# Side-chain replacements in a minibinder against TsaE

The target was the tRNA threonylcarbamoyladenosine biosynthesis protein TsaE from Acidimicrobiales.

Target sequence: MTSPELVLQTAGADQTRALAGAIAPLCQPGDMLLLAGDLGAGKTTFAQGFGAGLGITETITSPTFTLVRHYAVSGHPPLRTLLHADVYRLDRLQEIVDLGLGELVDDGGVALVEWGDVAEPVLGEGSLAIALLAAGHDDHRVISVRAAGTTWCTRWTALQAALAPWRAEP

Starting binder sequence: SYLRRRKRELQQEFVAIFFGLFDISVKKEKSEADRAERDRLLAEYREVQRQIQEVEEEMRRAQ

The structures and the effects of every sequence change were predicted by computation, not measured.

1. Gln11Ala + Gln49Asp was predicted to make a far looser binder than the starting design, which remained the running best. Binder Gln11, on helix 1, had rested on target Leu133 and hydrogen-bonded to the backbone of Ala134. Alanine could not form that bond and only grazed the leucine. On helix 2, Asp49 lost a faint contact with target Asp38, while binder Val15 and Ser25 also lost their packing. The missing hydrogen bond was a plausible cause, although the two replacements were not separated.

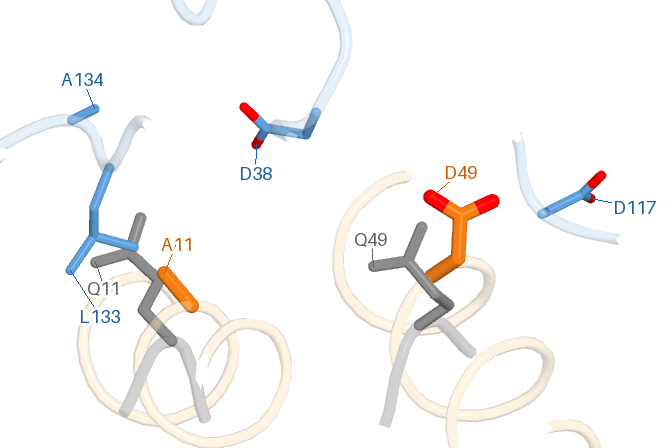
Gln11Ala + Gln49Asp near target Asp38, Asp117, Leu133 and Ala134, with old side chains in gray, new ones in orange and target residues in blue. Each close-up shows one of several predicted models, with close polar atoms joined by dashes; a bond that most other predictions lack is treated as absent in the text.

2. The predicted effect of Ser25Val + Leu42Val was to leave binding about as it was, and neither replacement was kept. Binder Ser25 had touched target Leu123, and the more hydrophobic valine also reached Trp115 and Pro121. Shortening binder Leu42 removed its contact with target Val118. A gain on one helix may have offset a loss on the other, or both may have mattered little.

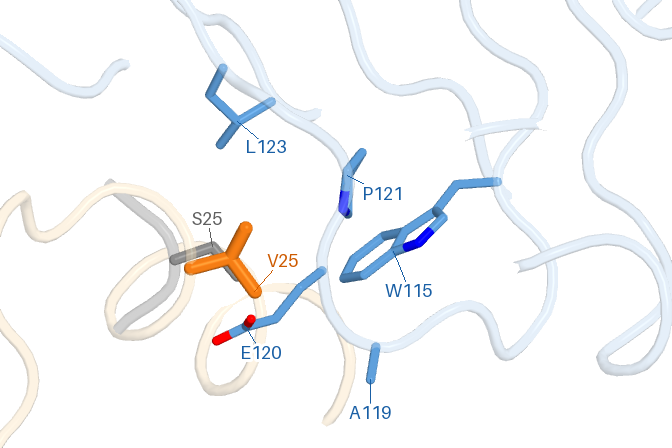
Ser25Val beside target Trp115, Pro121 and Leu123.

3. As a result of Phe14Trp + Ser25His, predicted affinity was neither gained nor lost, and the starting design stayed in place. Binder Trp14 covered target Ala36, Gly37 and Leu133 just as phenylalanine had, so the larger ring found no new partner. Binder His25 exchanged target Leu123 for Trp115, Glu120 and Pro121, and binder Tyr45 picked up target Asp117. Position 14 appeared to accept either aromatic ring.

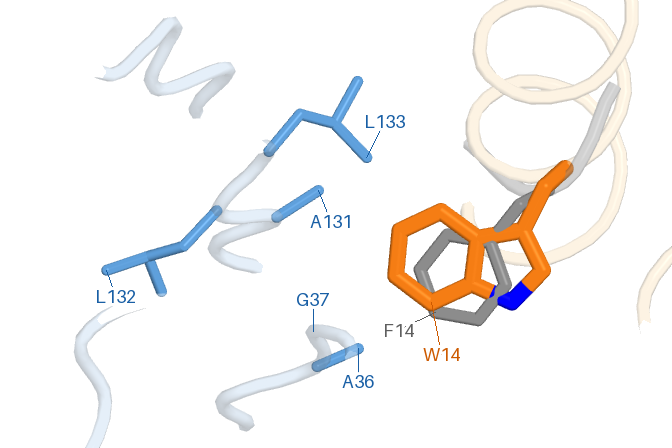
Phe14Trp beside target Ala36, Gly37 and Leu133.

4. Given Phe22Tyr + Ile24Phe, predicted binding dropped steeply, and the variant was discarded. Binder Phe22 had been surrounded by target Leu123, Ser127, Leu128, Ala129, Arg146, Ala147 and Ala148, whereas binder Ile24 only brushed target Glu120. The variant could not be placed reliably on the target. An added hydroxyl may have been hard to fit into so enclosed a site, though the extra bulk at position 24 could also have contributed.

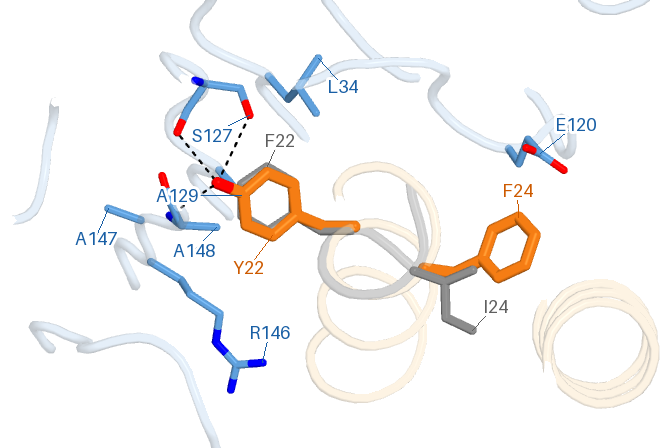
Phe22Tyr + Ile24Phe with target Glu120, Ser127, Ala129, Arg146 and Ala148.

5. Introducing Val15Met + Phe19Ile greatly decreased predicted affinity, leaving the running best unchanged. Binder Val15 had touched target Leu133, and binder Phe19 had lain across the target strands at Glu5, Ala129, Ser144, Val145 and Arg146. No dependable bound arrangement emerged for the variant. Branched isoleucine probably could not cover that surface as a flat ring did, but the longer methionine may have shared the blame.

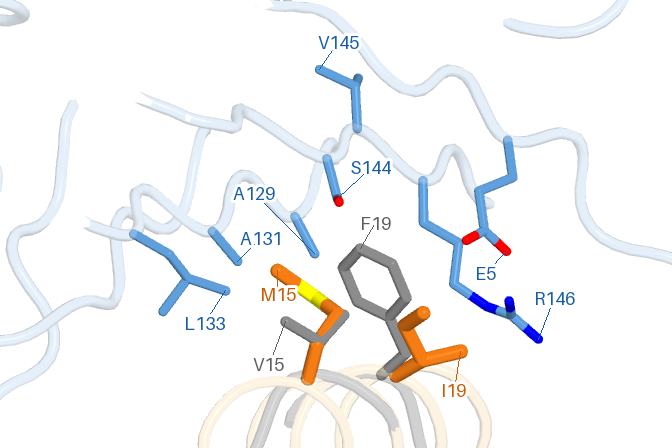
Val15Met + Phe19Ile laid onto the earlier design's pose, near target Glu5, Ala129, Leu133 and Arg146.

6. Phe18Leu + Tyr45Arg was expected to give a much looser binder than the running best and was not kept. Binder Phe18 had occupied a hydrophobic patch formed by target Leu34, Ala36, Trp115, Ala129, Ile130 and Ala131, and binder Tyr45 had leaned on target Val118. The variant's position was too uncertain to show new contacts. Leucine may have underfilled the patch, and arginine put a charge where a ring had met a nonpolar side chain.

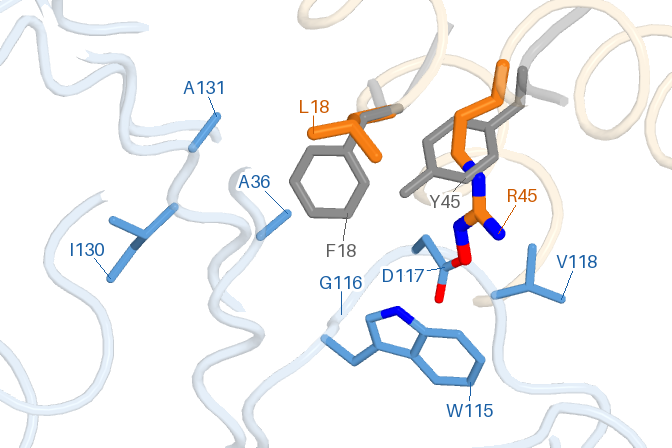
Phe18Leu + Tyr45Arg with target Ala36, Trp115, Asp117, Val118 and Ala131.

7. What Arg4Glu + Arg38Met did to predicted binding was strengthen it, and this variant became the running best. Binder position 4 had no lasting target contact with either side chain. Binder Arg38, on helix 2, had formed a salt bridge with target Glu120, and methionine stayed against that residue without the charge pairing. Elsewhere, binder Ser25 gained a hydrogen bond to the backbone of target Pro121, and binder Tyr45 reached target Trp115. These gains suggested a small adjustment in how the binder sat, but the contacts at the replaced positions did not themselves explain the improvement.

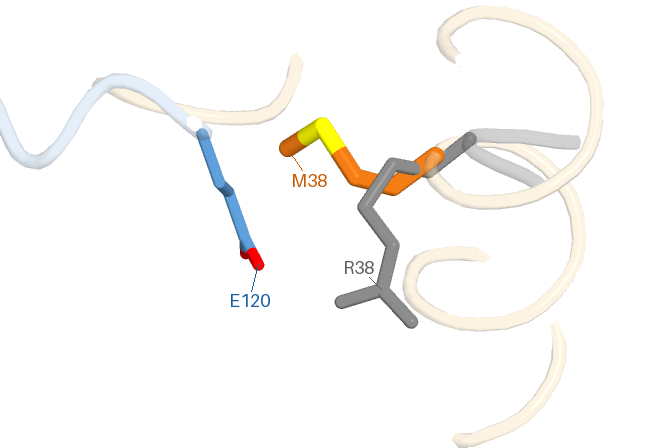
Arg38Met beside target Glu120.

8. As a result of Phe19Gln + Gln49Asn, much of the predicted affinity was lost, so variant 7 remained the running best. There, binder Phe19 covered the target strands around Val145, and binder Gln49 lay against target Asp117. The new variant had no trustworthy pose. As in variant 5, removing the ring at position 19 was the likelier cause, although shortening residue 49 could also have cost a contact.

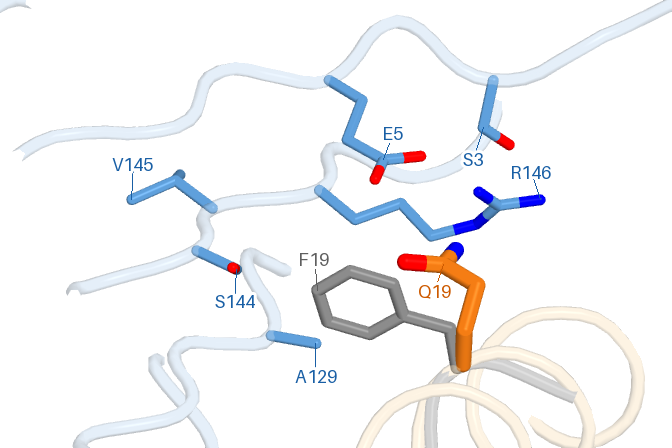
Phe19Gln laid onto the earlier design's pose, near target Glu5, Ala129, Ser144, Val145 and Arg146.

9. With Phe22Trp + Asp23Asn, modelled binding fell sharply, and the pair was rejected. The binder took up a different pose, in which Trp22 left the old phenylalanine site for target Gly30, Met32, Leu101, Leu104, Val105 and Ala111, hydrogen-bonding to the Gly30 backbone. Binder Asp23 had made a salt bridge with target Arg146, whereas neutral Asn23 only skimmed target Val122, Leu123 and Gly124. An oversized ring, the lost charge pair or both may have disfavored the original pose.

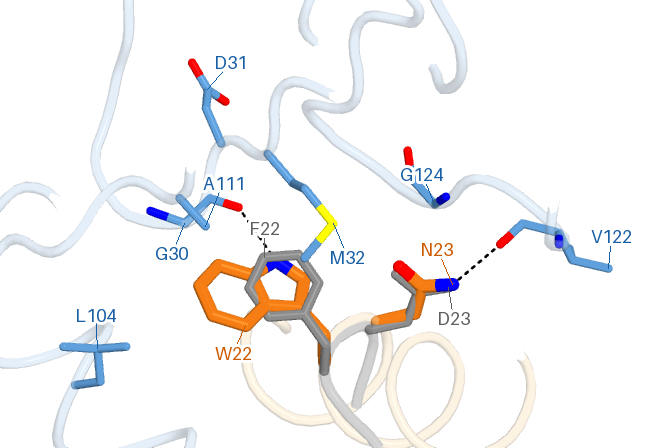
Phe22Trp + Asp23Asn with the old binder laid onto the new pose, near target Gly30, Met32, Leu104 and Val122.

10. Introducing Phe14Leu + Arg46Leu strongly decreased computed affinity, and neither was carried forward. Binder Leu14 gave up the ring's contacts with target Ala36, Gly37 and Leu133 and scarcely reached Asp38. Binder Leu46 touched target Val118 but could not hydrogen-bond to its backbone as arginine had. Along helix 1, Gln11 lost its bond to target Ala134, and binder Phe18 and Phe19 lost target Ile130 and Glu5, respectively. New contacts from binder Val15 to target Ala131 and from binder Lys28 to target Glu125 did not compensate.

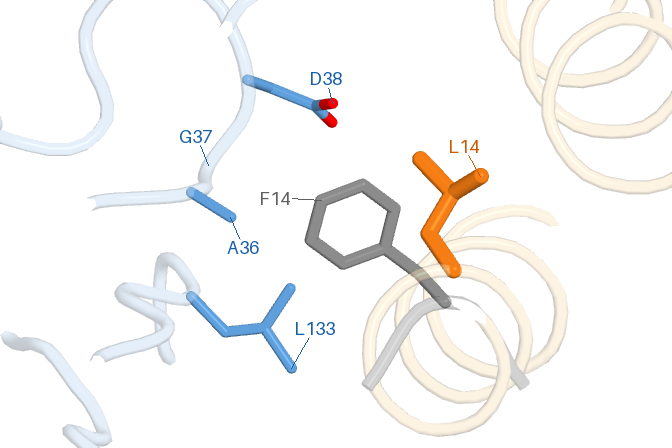
Phe14Leu beside target Ala36, Gly37, Asp38 and Leu133.

11. Phe14Val + Arg46Leu was predicted to make the binder far looser, and variant 7 held its place. Binder Val14 made no sustained target contact, and Leu46 again traded a backbone hydrogen bond for packing against target Val118. Binder Gln11, Phe18 and Phe19 suffered the same losses as in variant 10, while Val15 and Phe19 gained target Ala131. The pattern suggested that a ring at position 14 helped to seat helix 1, but both variants carried Arg46Leu, so its share remained unknown.

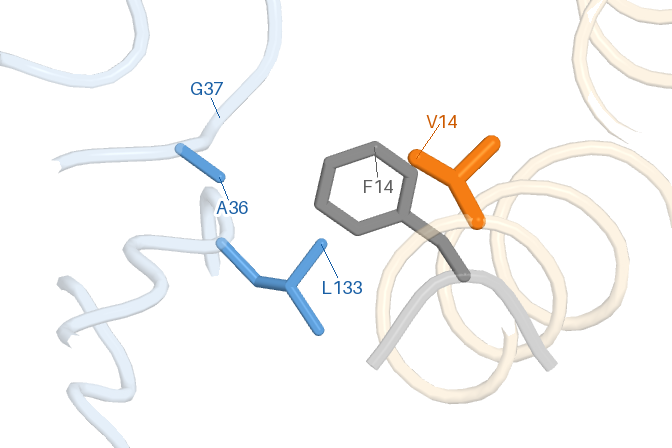
Phe14Val beside target Ala36, Gly37 and Leu133.

12. The computed effect of Asp23Asn + Tyr45Gly was to weaken binding severely, and the variant was set aside. In the running best, binder Asp23 paired with target Arg146, and binder Tyr45 lay against target Trp115 and Asp117. The replacements removed both the charge and the ring, and no reliable complex was obtained. Glycine, which tends to destabilize helices, may also have loosened helix 2.

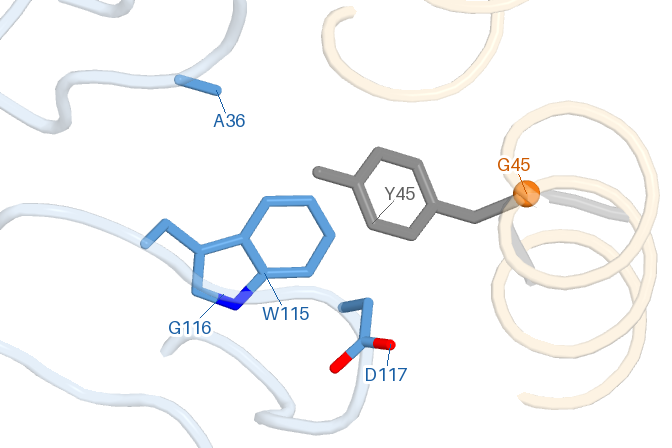
Tyr45Gly laid onto the earlier design's pose, near target Trp115, Gly116 and Asp117.

13. As a result of Ser25Phe + Arg35Lys, predicted affinity was gained, and both replacements joined Arg4Glu + Arg38Met in a new running best. Binder Ser25 had touched target Pro121 and hydrogen-bonded to its backbone. Phenylalanine gave up that bond but spanned target Leu34, Trp115, Glu120, Pro121 and Leu123. In addition, Lys30 in the binder's loop formed a salt bridge with target Glu120, and binder Arg46 bonded to the backbone of target Asp117. Position 35 had no stable target contact before or after, so covering a largely nonpolar surface with the new ring was the likelier explanation, although it was not tested alone.

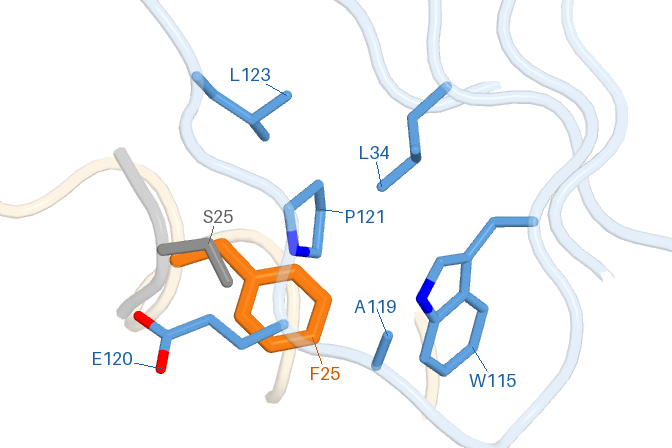
Ser25Phe among target Leu34, Trp115, Glu120, Pro121 and Leu123.

14. Given Phe25Trp + Tyr45Ala, predicted binding dropped a long way, and variant 13 remained the running best. Binder Trp25 kept most of phenylalanine's partners but lost target Leu123. Binder Ala45 kept none of tyrosine's contacts with target Trp115, Gly116 and Asp117. Helix 1 also changed its contacts: Gln11 switched its hydrogen bond from target Ala134 to Asp38, binder Val15 took over target Leu133 from binder Phe14, and binder Phe18 lost target Ile130. Either the larger ring or the missing tyrosine could have shifted the binder.

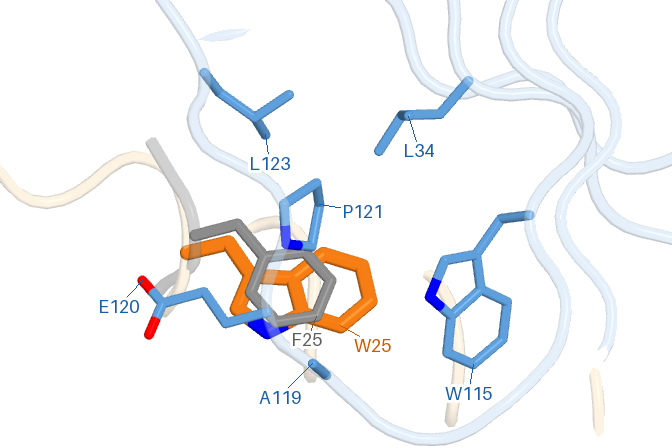
Phe25Trp among target Leu34, Trp115, Glu120, Pro121 and Leu123.

15. Introducing Val15Gly + Phe25Leu greatly decreased expected affinity, and the pair was dropped. Binder Val15 had made only glancing contact with target Ala131, Leu133 and Ser144, while binder Phe25 had covered the surface around target Trp115 and Pro121. The variant found no well-defined position. Glycine in the middle of helix 1 may have weakened the scaffold for the neighboring rings, and leucine offered less surface than phenylalanine.

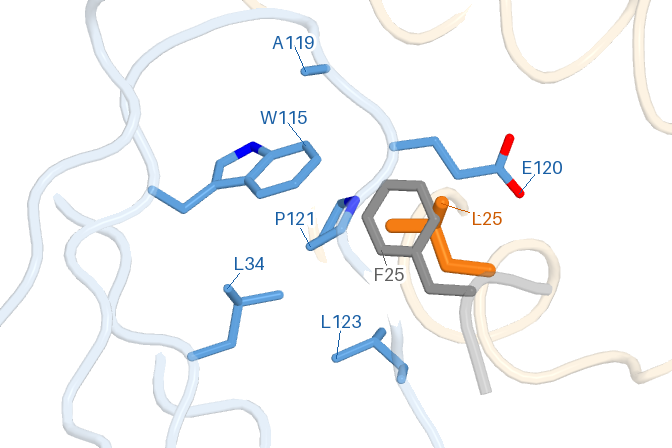
Phe25Leu with target Leu34, Trp115, Pro121 and Leu123.

16. Phe18Tyr + Phe19Glu was modelled as a far looser binder than the running best and was not adopted. The two binder phenylalanines had covered adjoining target patches that met at Ala129, and without them the bound pose was uncertain. Tyrosine brought a hydroxyl to a hydrophobic site. Glutamate removed a ring and would have placed a negative charge near target Glu5, which seemed the harsher change.

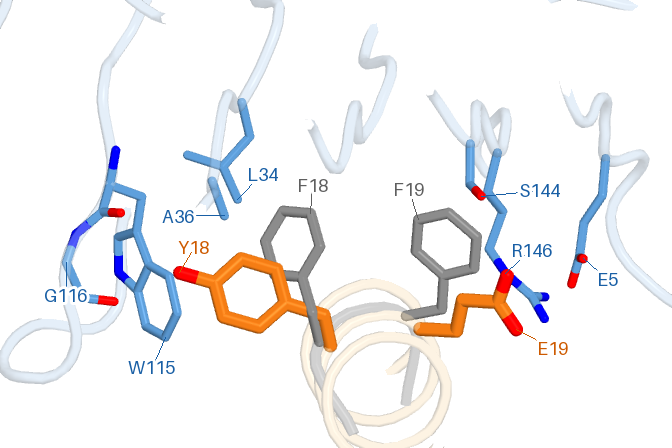
Phe18Tyr + Phe19Glu laid onto the earlier design's pose, near target Glu5, Leu34, Trp115 and Arg146.

17. What Phe18Tyr + Phe25Tyr did to predicted binding was leave it about level, so the running best did not change. Binder Tyr18 kept all of phenylalanine's contacts and added a hydrogen bond to the backbone of target Leu34, which may have offset the cost of burying a hydroxyl. Binder Tyr25 held target Trp115, Glu120 and Pro121 but lost Leu34 and Leu123. The tolerance of Tyr18 here pointed to Phe19Glu as the main liability in variant 16.

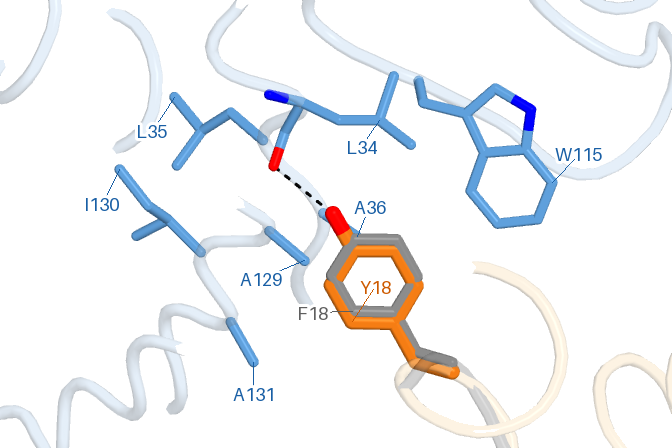
Phe18Tyr among target Leu34, Ala36, Trp115, Ala129 and Ala131.

18. As a result of Gln11Arg + Phe19Tyr, predicted affinity was lost, clearly though not drastically, and the variant was not kept. Binder Arg11 preserved both the contact with target Leu133 and the bond to the Ala134 backbone. Binder Tyr19 stayed on target Glu5, Ala129 and Arg146, but exchanged packing against Ser144 and Val145 for a hydrogen bond to the Val145 backbone. That bond may not have repaid the lost packing, although a cost from the longer, charged arginine could not be excluded.

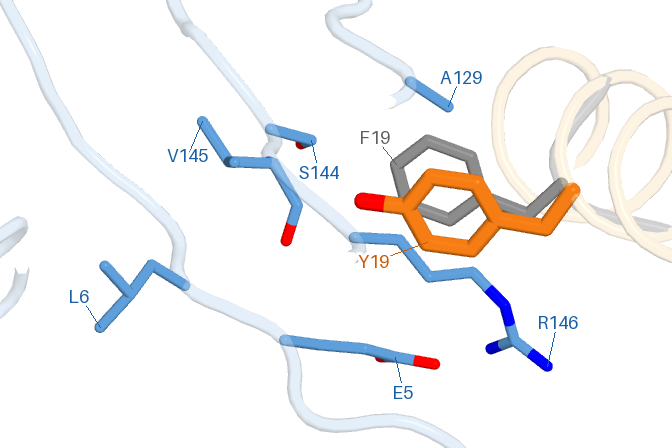
Phe19Tyr beside target Glu5, Ala129, Ser144, Val145 and Arg146.

19. With Val15Leu + Tyr45Ala, computed binding dropped steeply, and the running best stood. Binder Val15 had only lightly met the target near Leu133, whereas binder Tyr45 had rested on target Trp115, Gly116 and Asp117. No convincing pose was found for the variant. Leucine may have crowded the interface, but loss of the tyrosine was the feature shared with variants 6, 12 and 14.

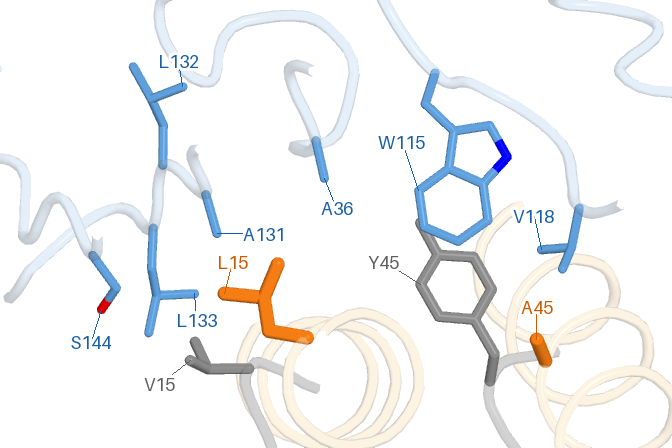
Val15Leu + Tyr45Ala with target Trp115, Val118, Ala131, Leu133 and Ser144.

The best design overall was variant 13, which carried Arg4Glu + Ser25Phe + Arg35Lys + Arg38Met. It had a confidently modelled interface and was predicted to bind far better than the starting design.

Final binder sequence: SYLERRKRELQQEFVAIFFGLFDIFVKKEKSEADKAEMDRLLAEYREVQRQIQEVEEEMRRAQ

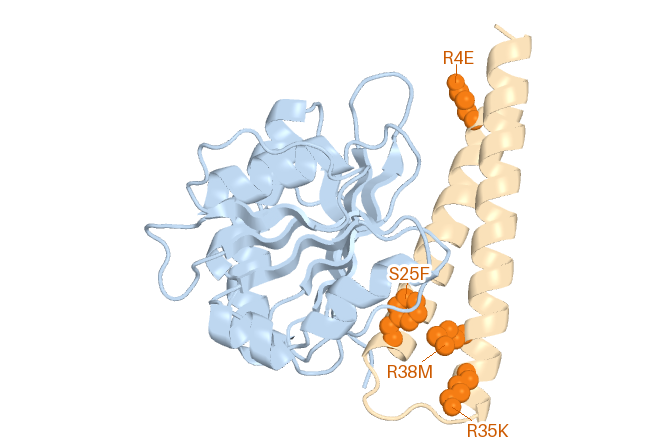
The whole final complex, with the target in pale blue, the binder in pale orange and the side chains that differ from the start as orange spheres.

Against this target, the predictions favored a row of aromatic rings on binder helix 1, laid over the target's strands and adjoining loops. Position 14 accepted phenylalanine or tryptophan against target Ala36, Gly37 and Leu133. Binder positions 18 and 25 accepted phenylalanine or tyrosine around target Trp115. Binder positions 19 and 22, beside target Ala129 and Arg146, did best as phenylalanine. On helix 2, the favored designs kept Tyr45, and methionine at position 38 served without a salt bridge.

Around this core, the predictions favored hydrogen-bond donors at binder positions 11 and 46 that could reach the target backbone, and an aspartate at position 23 opposite target Arg146. The best design also paired its loop residues Lys28 and Lys30 with target Glu125 and Glu120, respectively. The predictions disfavored variants with nonaromatic residues at binder positions 14, 18, 19 or 45, a larger ring at position 22, or glycine within a helix. Because the replacements came in pairs, each of these single-position preferences remained an inference.